Recognition of a DUF4397 domain by an antibody Fv

The target is a DUF4397 domain-containing protein from Pseudomonadota, possibly one domain of a longer chain.

Target sequence: MTQLSVSKCDNELYVIAIPVSPNGGTAAVEVLHISSGYNDPVNYSINLGSVLVPGGTYSITMMGINWGGPAAFAVNLNGTPYTFSDGSGKLGLVWNQSVNVTVNR

Starting Fv: VH: QVQLVQSGAEVKKPGASVKVSCKASGYTFIYHNIHWVRQAPGQGLEWMGRISILVNFAKYAPRLQDRVTMTRDTSTSTVYMELSSLRSEDTAVYYCARDVGGKYKGDIGMKYWGQGTTVTVSS VL: DVVMTQSPLSLPVTLGQPASISCKSSQSLVLVKRNTLLNWFQQRPGQSPRRLIYKVSNRSSGVPDRFSGSGSGTDFTLKISRVEAEDVGVYYCMQDLQAPYTFGQGTRLEIK

Computed backbone of the complex, before any changes:
């Protein structure tokens, strides 16, 4: 089981999986898209095996968008945390990070 | 003021394709996403998909994903929806709608709508 | 897919009287404690849909305060405190928590 969870999303987060191995297929997959205001942390979780091909290797791209105030994102991908925060108020695409993950059989 | 202006009505034969445009104005185009929603005569609303302009990625309704393509042209602030292999069941009014995102004031969802484009598929 | 079920599907109402429309989702629409992603739309005859309510209870700008939304989890209600002639049309609930985003079947409001 390869789990992805989100505990912070201020404001908008895309997680896109792009196959990098032949056995993952050829199409990019939007794993999730969530938006949250300046609110309590989100608590969202998905098993990547439910939306991606088990055994496939994917480039998982996390794109965070800020629409006002401080930005903050927290993703846990298969036990590894990926976080971003920025207090500057910069708007637009503020976080763009990719990591390769092989989805467990 | 936010405006979404769609291309004109289309009459098509079964098996053809249709491409509907949606020109946006009154806001920064790349910071908001465009949804496509259709409505068959006398029927309810069906979400077809969303193109995320900034990240240039489209999410489609599974029922349509093998026949629908959504693209954007940032130089003209225009979104396109193309539906192929048309059937009589595709006769509908097609709307584009802009979301607000999960940003400032928490205002989200499809707030601004185009005027609609009637597509008629008949033999 | 999240199924949205509205009742009633037809709602004749006397002018000046209240109206209430129910919407039920097949699963919770809660993203976070304060973000439940349930919207209401109005479609007047011959017009594009118009968003009335977002996140259960927030009125869109320009929407009269006689419209109110409530509910939690899977059960939601749109109320019109005093129906006016301009309220004739079809009302849709919609969830945008999980793609594919889905609408209820619609409730046709008519003045009797």
């Amino acid at each position: 089981m390869t789990q992805l969870s989100v505990s912070k999303c201020d404001n908008e987060l895309y997680v896109i999986a792009i196959p990098v191995s032949p056995n993952g297929g050829t199409a990019a997959v939007e794993v999730l898209h969530i938006s949250s205001g300046y609110n309590d942390p989100v608590n969202y979780s998905i098993n990547l095996g439910s939306v991606l091909v088990p055994g496939g290797t994917y480039s998982i791209t996390m794109m965070g968008i800020n629409w006002g105030g401080p930005a903050a994102f927290a993703v846990n991908l298969n036990g590894t945390p990926y976080t971003f925060s920025d207090g500057s108020g910069k708007l637009g695409l503020v976080w763009n990070q990719s990591v390769n993950v092989t989805v467990n059989r | 003021q936010v405006q979404l202006v769609q291309s004109g009505a289309e009459v098509k034969k079964p098996g053809a394709s249709v491409k509907v445009s949606c020109k946006a104005s009154g806001y920064t185009f790349i910071y908001h996403n465009i949804h496509w929603v259709r409505q068959a005569p006398g029927q309810g609303l069906e979400w077809m998909g969303r193109i995320s302009i900034l990240v240039n990625f489209a999410k489609y309704a599974p029922r349509l994903q093998d026949r629908v393509t959504m693209t954007r042209d940032t130089s003209t602030s225009t979104v396109y929806m193309e539906l192929s292999s048309l059937r009589s069941e595709d006769t509908a009014v097609y709307y584009c709608a802009r979301d607000v995102g999960g940003k400032y004031k928490g205002d989200i969802g499809m707030k601004y709508w185009g005027q609609g484009t009637t597509v008629t598929v008949s033999s | 897919d999240v199924v949205m079920t509205q009742s009633p599907l037809s709602l004749p109402v006397t002018l000046g009287q209240p109206a209430s429309i129910s919407c039920k989702s097949s699963q919770s629409l809660v993203l976070v404690k304060r973000n439940t992603l349930l919207n209401w739309f109005q479609q007047r005859p011959g017009q594009s849909p118009r968003r009335l309510i977002y996140k259960v209870s927030n009125r869109s700008s320009g929407v009269p305060d006689r419209f109110s939304g409530s509910g939690s989890g899977t059960d939601f209600t749109l109320k019109i405190s005093r129906v006016e002639a301009e309220d004739v049309g079809v009302y849709y609930c919609m969830q945008d928590l999980q793609a594919p985003y889905t609408f209820g079947q619609g409730t046709r409001l008519e003045i009797k």

The site spans strands bearing Glu12, Tyr14, Ile16, Glu30 and His33, and loops bearing Asp40, Val42 and Trp67. Binder residues are marked heavy or light, and unmarked residues belong to the target. Numbering is sequential along each chain. All structures and outcomes are computed, and none has been confirmed by experiment.

Mutant 1. Heavy Lys59Arg/Gly102Gln/Lys103Phe replaces a lysine resting on Glu30 and two residues that only graze the target. Carrying these mutations, the binder is predicted to bind much like the starting design, which remains the current lead. Heavy Arg59 forms a salt bridge with Glu30 and heavy Phe103 meets Trp67, without evident net benefit.

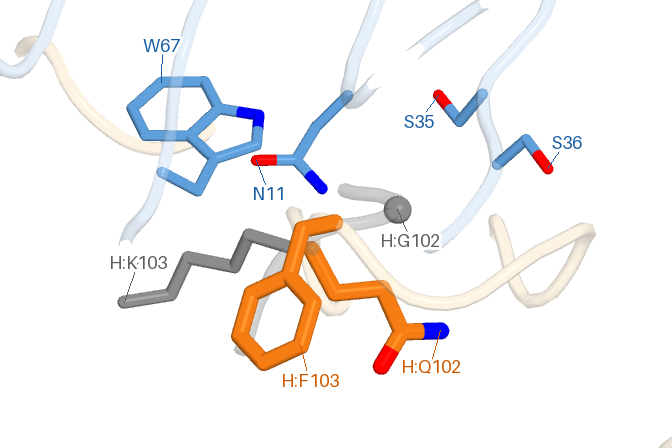
Heavy Gly102Gln/Lys103Phe near Asn11, Ser35, Ser36 and Trp67, with old side chains gray, new ones orange and target residues blue. In every panel, a dashed line is a polar contact in that particular model; the description keeps to bonds found in a majority of the models.

Mutant 2. Heavy Arg50Thr/Phe57Glu accompanies light Val32Lys. The arginine pairs with Glu30 and hydrogen-bonds to His33, the phenylalanine covers Ile16 and Ala28 through Glu30, and the valine touches Val42. One would expect this mutant to bind far more weakly than the current lead. No reliable pose emerges; losing a positive charge and adding a negative one beside Glu30 is plausibly costly.

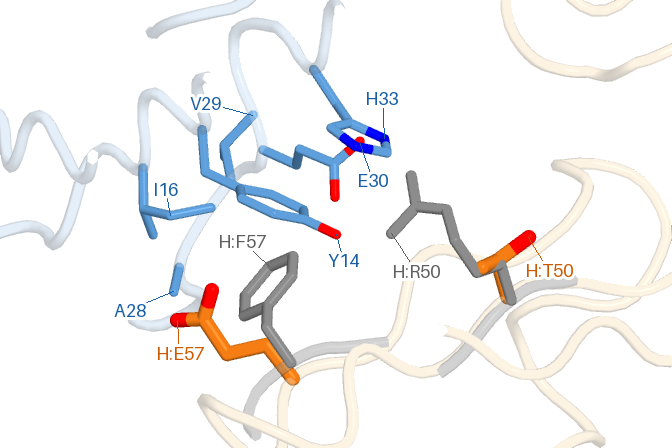
Heavy Arg50Thr/Phe57Glu overlaid on the earlier pose, near Ile16, Glu30 and His33.

Mutant 3. Heavy Arg50Asn/Ser52Asn with light Leu31Met changes the same arginine, a serine hydrogen-bonded to Tyr14 and a leucine skimming Asn43. The mutant is predicted to associate far less readily. Its placement is uncertain, but asparagine can reproduce neither the reach nor the charge of arginine.

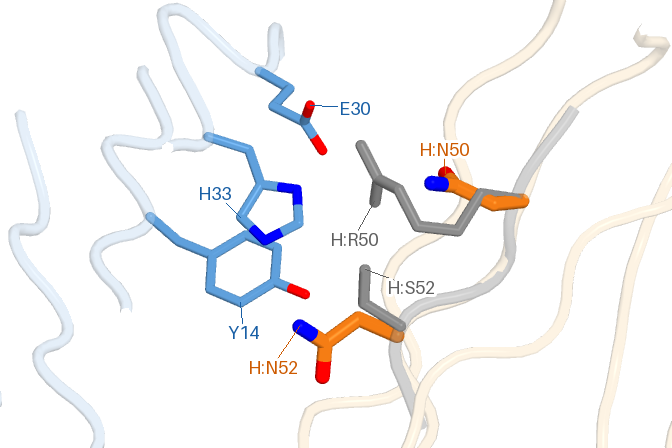
Heavy Arg50Asn/Ser52Asn overlaid on the earlier pose, near Tyr14, Glu30 and His33.

Mutant 4. Heavy Val55Ile/Gly102Asn enlarges a valine lying against Tyr14 and Met63 and a glycine brushing Asn11, Ser35 and Ser36. With this pair, the modelled interaction is reinforced, and the mutant becomes the current lead. The isoleucine keeps both partners, while the asparagine hydrogen-bonds to Ser35 and touches Trp67. Fuller packing, the new bond or both may be responsible.

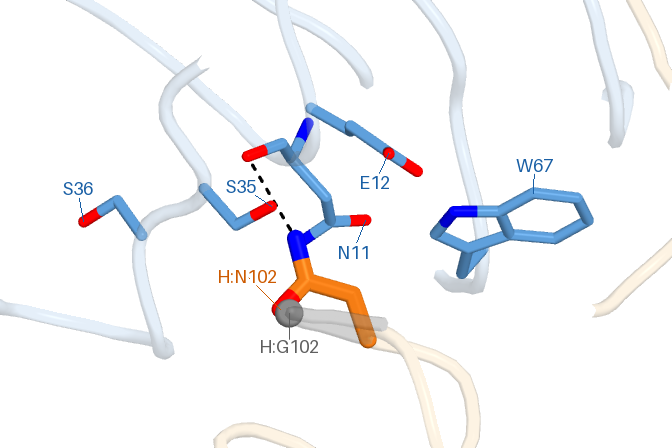
Heavy Gly102Asn near Asn11, Ser35 and Trp67.

Mutant 5. Heavy Tyr31Asn/Ser52Trp with light Arg34His alters contacts with Trp67, Tyr14 and, marginally, Asp40, respectively. The mutant is dropped: predicted binding is far worse. No convincing complex results, perhaps because tryptophan cannot fit where serine sits against Tyr14.

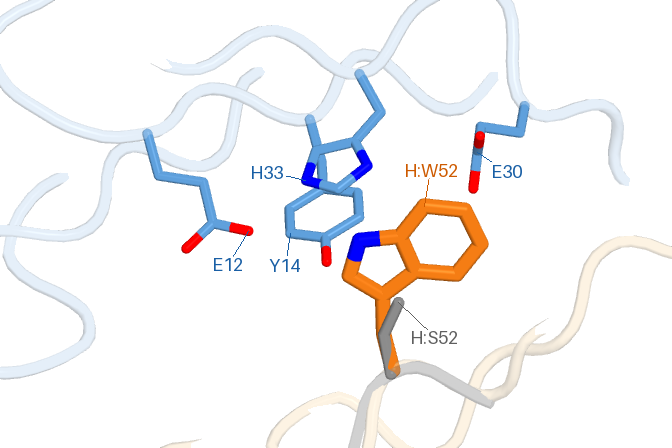
Heavy Ser52Trp overlaid on the earlier pose, near Glu12, Tyr14 and Glu30.

Mutant 6. Heavy Phe57Asn removes the ring covering Ile16, Ala28 and Glu30. Carrying this mutation alone, the binder is predicted to bind far worse. Asparagine hydrogen-bonds to Glu30, but the packing disappears, as does the contact of heavy Tyr31 with Trp67. One polar bond apparently cannot repay the loss of buried nonpolar surface.

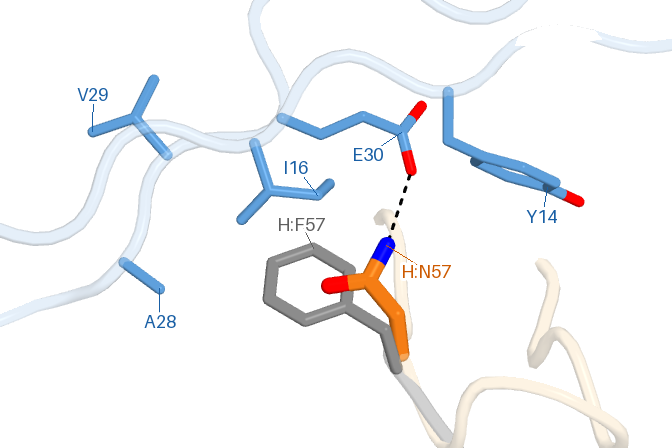
Heavy Phe57Asn near Ile16, Ala28 and Glu30.

Mutant 7. Heavy Asn33Tyr/Lys105Leu replaces an asparagine hydrogen-bonded to Tyr14 and a lysine with no regular partner. One would expect much weaker binding than from the current lead. The pose is unresolved, though the larger ring may crowd Tyr14.

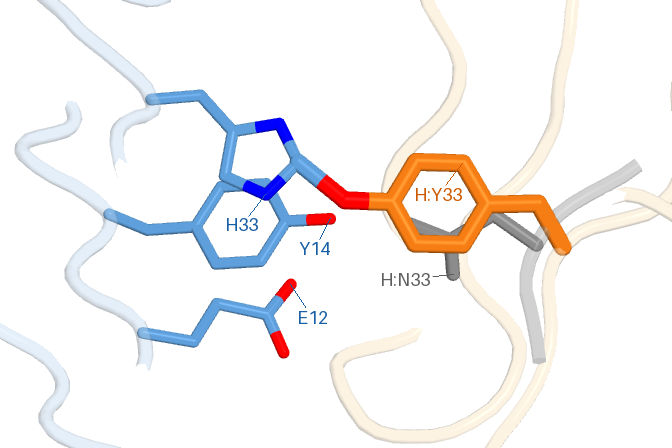
Heavy Asn33Tyr near Glu12, Tyr14 and His33.

Mutant 8. Heavy Arg50Gln neutralizes the partner of Glu30 and His33. The mutant is computed to associate less readily. Glutamine makes no lasting contact, heavy Tyr31 leaves Trp67, and heavy Lys59 takes up a salt bridge with Glu30. That substitute seems unequal to an arginine that holds two target residues at once.

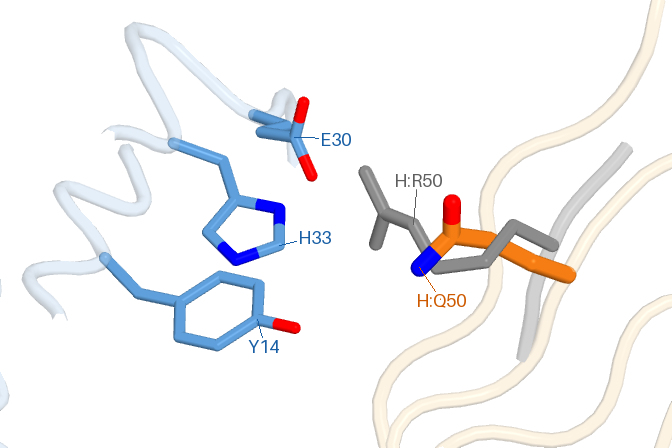
Heavy Arg50Gln near Tyr14, Glu30 and His33.

Mutant 9. Heavy Leu54Thr/Phe57Leu/Lys59His changes a leucine set against Ile65, Trp67 and Gly92, the ring over Ile16 and the lysine on Glu30. Owing to these mutations, the predicted interaction is severely undermined. No dependable pose is found; shrinking two hydrophobic contacts together is a likely cause.

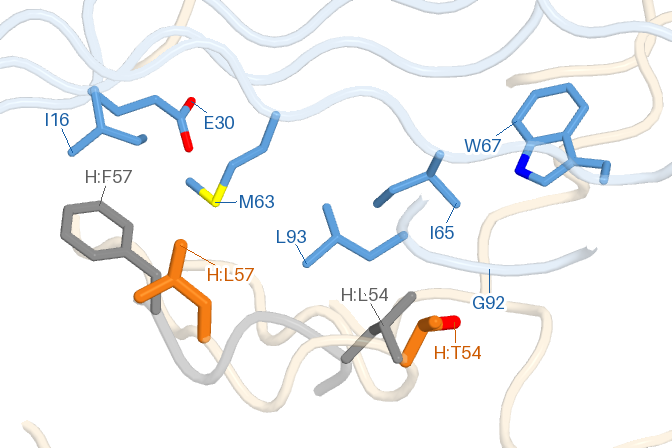
Heavy Leu54Thr/Phe57Leu near Ile16, Glu30, Ile65 and Trp67.

Mutant 10. Heavy Leu54Ser/Ile55Leu alters the same leucine and its neighbor on Tyr14 and Met63. This mutant is set aside, with far worse predicted binding. Its contacts cannot be assigned, but serine probably leaves Ile65 uncovered, and the altered branching next door may add to the cost.

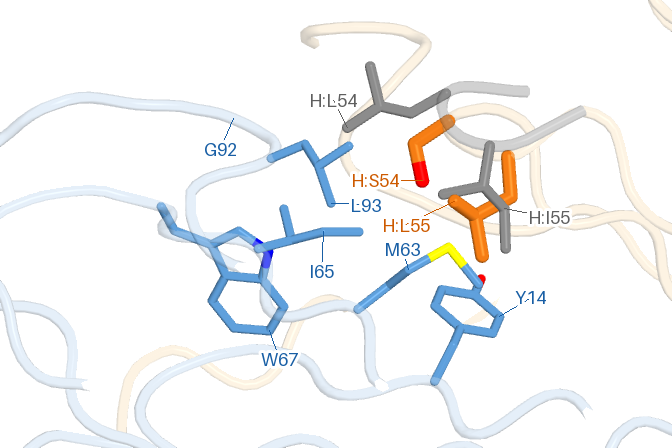
Heavy Leu54Ser/Ile55Leu near Tyr14, Met63 and Ile65.

Mutant 11. Light Val32Ser replaces a valine that now only brushes Pro41. Carrying it, the binder is predicted to bind far better and becomes the current lead. Serine hydrogen-bonds to Asp40 and rests on Val42. The pose shifts, bonding heavy Asn33 to Glu12 and bringing heavy Arg50 against His33 and heavy Ile108 against Trp67, which heavy Tyr31 leaves. A small hydroxyl side chain seems to suit this acidic loop and let the whole Fv settle.

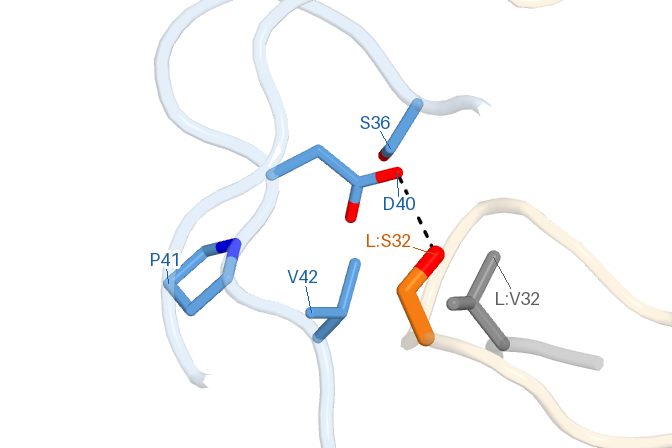
Light Val32Ser near Asp40, Pro41 and Val42.

Mutant 12. Heavy Gly101His with light Leu97Thr changes a glycine grazing Trp67 and a leucine lying on Tyr44. One would expect this mutant to bind about as tightly as the current lead, which stands. Histidine hydrogen-bonds to Trp67 and its loop gains contacts with Tyr38, but the light chain loses contacts with Asp40 and Val42 through Tyr44. Gains and losses may cancel.

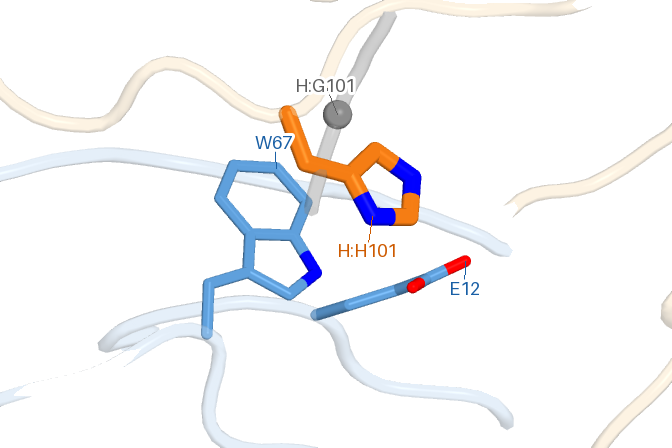
Heavy Gly101His near Glu12 and Trp67.

Mutant 13. Heavy Gly101Ile/Lys105Ser/Ile108Phe replaces that glycine, an unengaged lysine and the isoleucine on Trp67. The mutant is predicted to associate about as readily and is not retained. Both new hydrophobic residues meet Trp67, and the phenylalanine also reaches Ser35, while light Arg34 loses a backbone hydrogen bond to Asp40. Extra bulk around Trp67 appears to bring little.

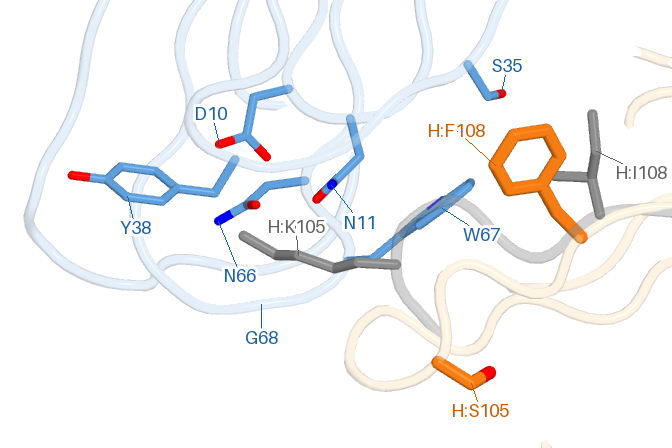
Heavy Lys105Ser/Ile108Phe near Ser35, Tyr38 and Trp67.

Mutant 14. Heavy Arg50Ile with light Ser32Arg replaces the partners of Glu30 and His33 and of Asp40 and Val42. With both changed, the modelled interaction is greatly weakened. In a shifted pose, the isoleucine is idle and the new arginine bonds to the Ser35 backbone. Salt bridges from heavy Lys59 to Glu30 and light Arg34 to Asp40 seemingly cannot offset losses that extend to Glu12, Ile34 and Trp67.

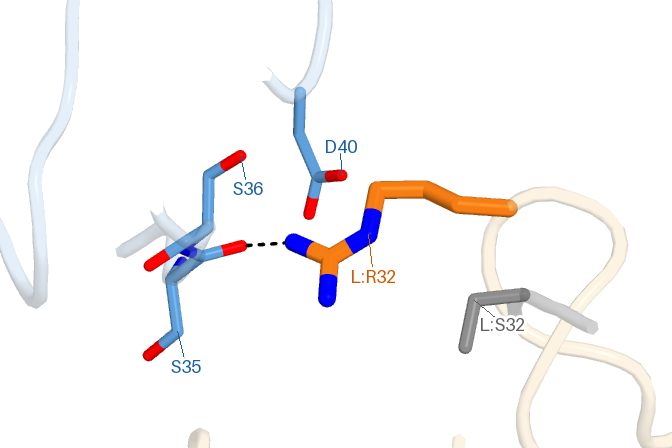
Light Ser32Arg near Ser35, Ser36 and Asp40, with the earlier binder overlaid on the new pose.

Mutant 15. Heavy Phe57Trp/Gly101Lys with light Tyr101Asp changes the ring over Ile16, the glycine by Trp67 and a tyrosine scarcely reaching His33. The mutant is kept as the current lead: predicted binding is better. Tryptophan extends the packing to Tyr14 and hydrogen-bonds to Glu30, while lysine pairs with Glu12 and lies along Trp67. The aspartate finds no steady partner, and heavy Ser52 loses its bond to Tyr14. The broader ring and new salt bridge are plausible contributors, though neither is tested alone.

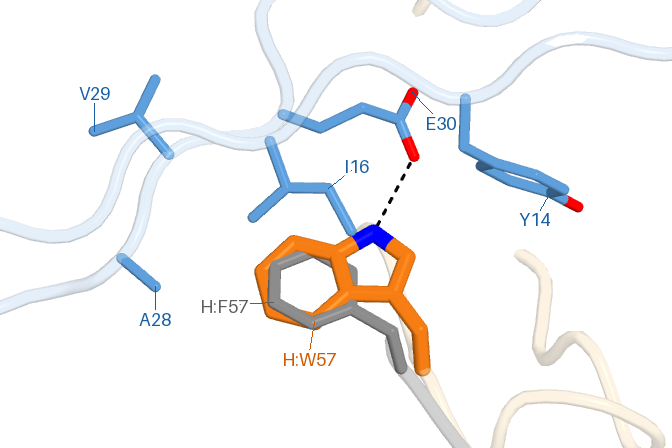
Heavy Phe57Trp near Tyr14, Ile16, Ala28 and Glu30.

Mutant 16. Heavy Arg50Gly with light Ser32His/Arg34Pro replaces the arginine paired with Glu30 and two residues contacting Asp40. Carrying these, the binder is predicted to bind worse. Histidine touches Asp40 and bonds to the Pro41 backbone, but glycine and proline hold nothing steadily. Heavy Lys59 again bridges to Glu30, apparently without making up the losses.

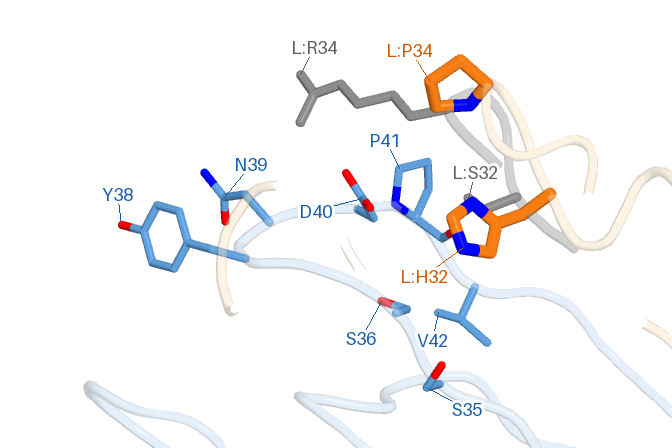
Light Ser32His/Arg34Pro near Asp40, Pro41 and Val42.

Mutant 17. Heavy Ser52Phe/Lys101Phe with light Ser32Arg replaces partners of Tyr14, Glu12 and Asp40, respectively. One would expect far weaker binding. No pose is trustworthy, but crowding at the two serine sites and loss of the charge facing Glu12 could each contribute.

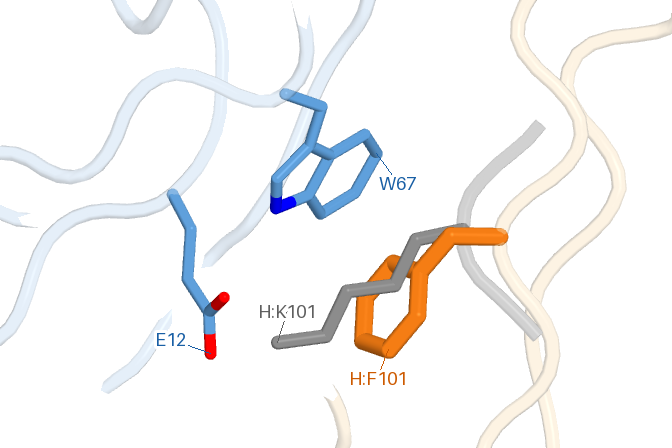
Heavy Lys101Phe overlaid on the earlier pose, near Glu12 and Trp67.

Mutant 18. Heavy Tyr31Ser with light Ser32Arg changes a tyrosine skimming Leu91 and Gly92 and the serine bonded to Asp40. The mutant is predicted to associate less readily. The arginine bonds to the Pro41 backbone instead, heavy Ile108 leaves Ser35 and Trp67, and heavy Asp107 approaches the like-charged Glu12. The long arginine may unsettle the fit, although the tyrosine's removal could also matter.

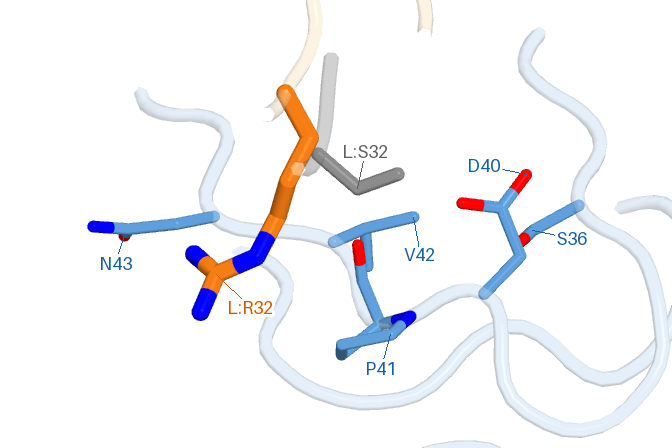
Light Ser32Arg near Asp40, Pro41 and Val42.

The best design is mutant 15, which combines heavy Val55Ile/Phe57Trp/Gly101Lys/Gly102Asn with light Val32Ser/Tyr101Asp and is predicted to bind far better than the start.

Final Fv: VH: QVQLVQSGAEVKKPGASVKVSCKASGYTFIYHNIHWVRQAPGQGLEWMGRISILINWAKYAPRLQDRVTMTRDTSTSTVYMELSSLRSEDTAVYYCARDVKNKYKGDIGMKYWGQGTTVTVSS VL: DVVMTQSPLSLPVTLGQPASISCKSSQSLVLSKRNTLLNWFQQRPGQSPRRLIYKVSNRSSGVPDRFSGSGSGTDFTLKISRVEAEDVGVYYCMQDLQAPDTFGQGTRLEIK

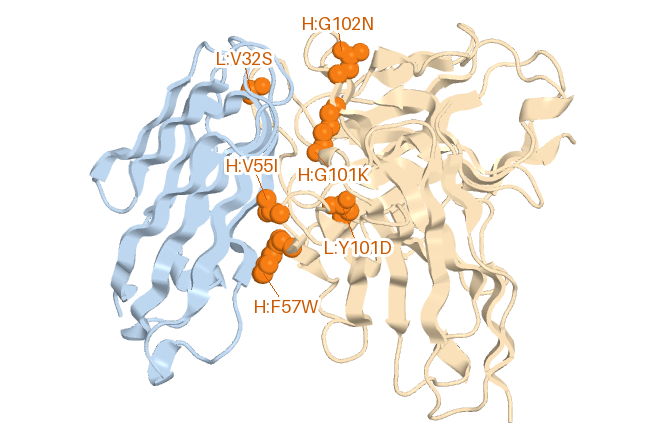
The final complex, with the target pale blue, the binder pale orange and side chains that differ from the start as orange spheres.

The predictions favor hydrophobic cover over the strands: an aromatic ring at heavy 57 on Ile16 and Ala28, leucine at heavy 54 on Ile65, and isoleucine at heavy 55 on Tyr14 and Met63. Around this patch they favor partners for the target's acids: arginine at heavy 50 for Glu30, serine at light 32 for Asp40, and asparagine at heavy 33, perhaps with lysine at heavy 101, for Glu12. Single mutations support the preferences at heavy 50, heavy 57 and light 32; the rest are inferred from combinations. The predictions discourage bulk at heavy 33, heavy 52 and light 32, small polar residues at heavy 54 and heavy 57, and removal of heavy Arg50, while extra packing on Trp67 offers no dependable gain.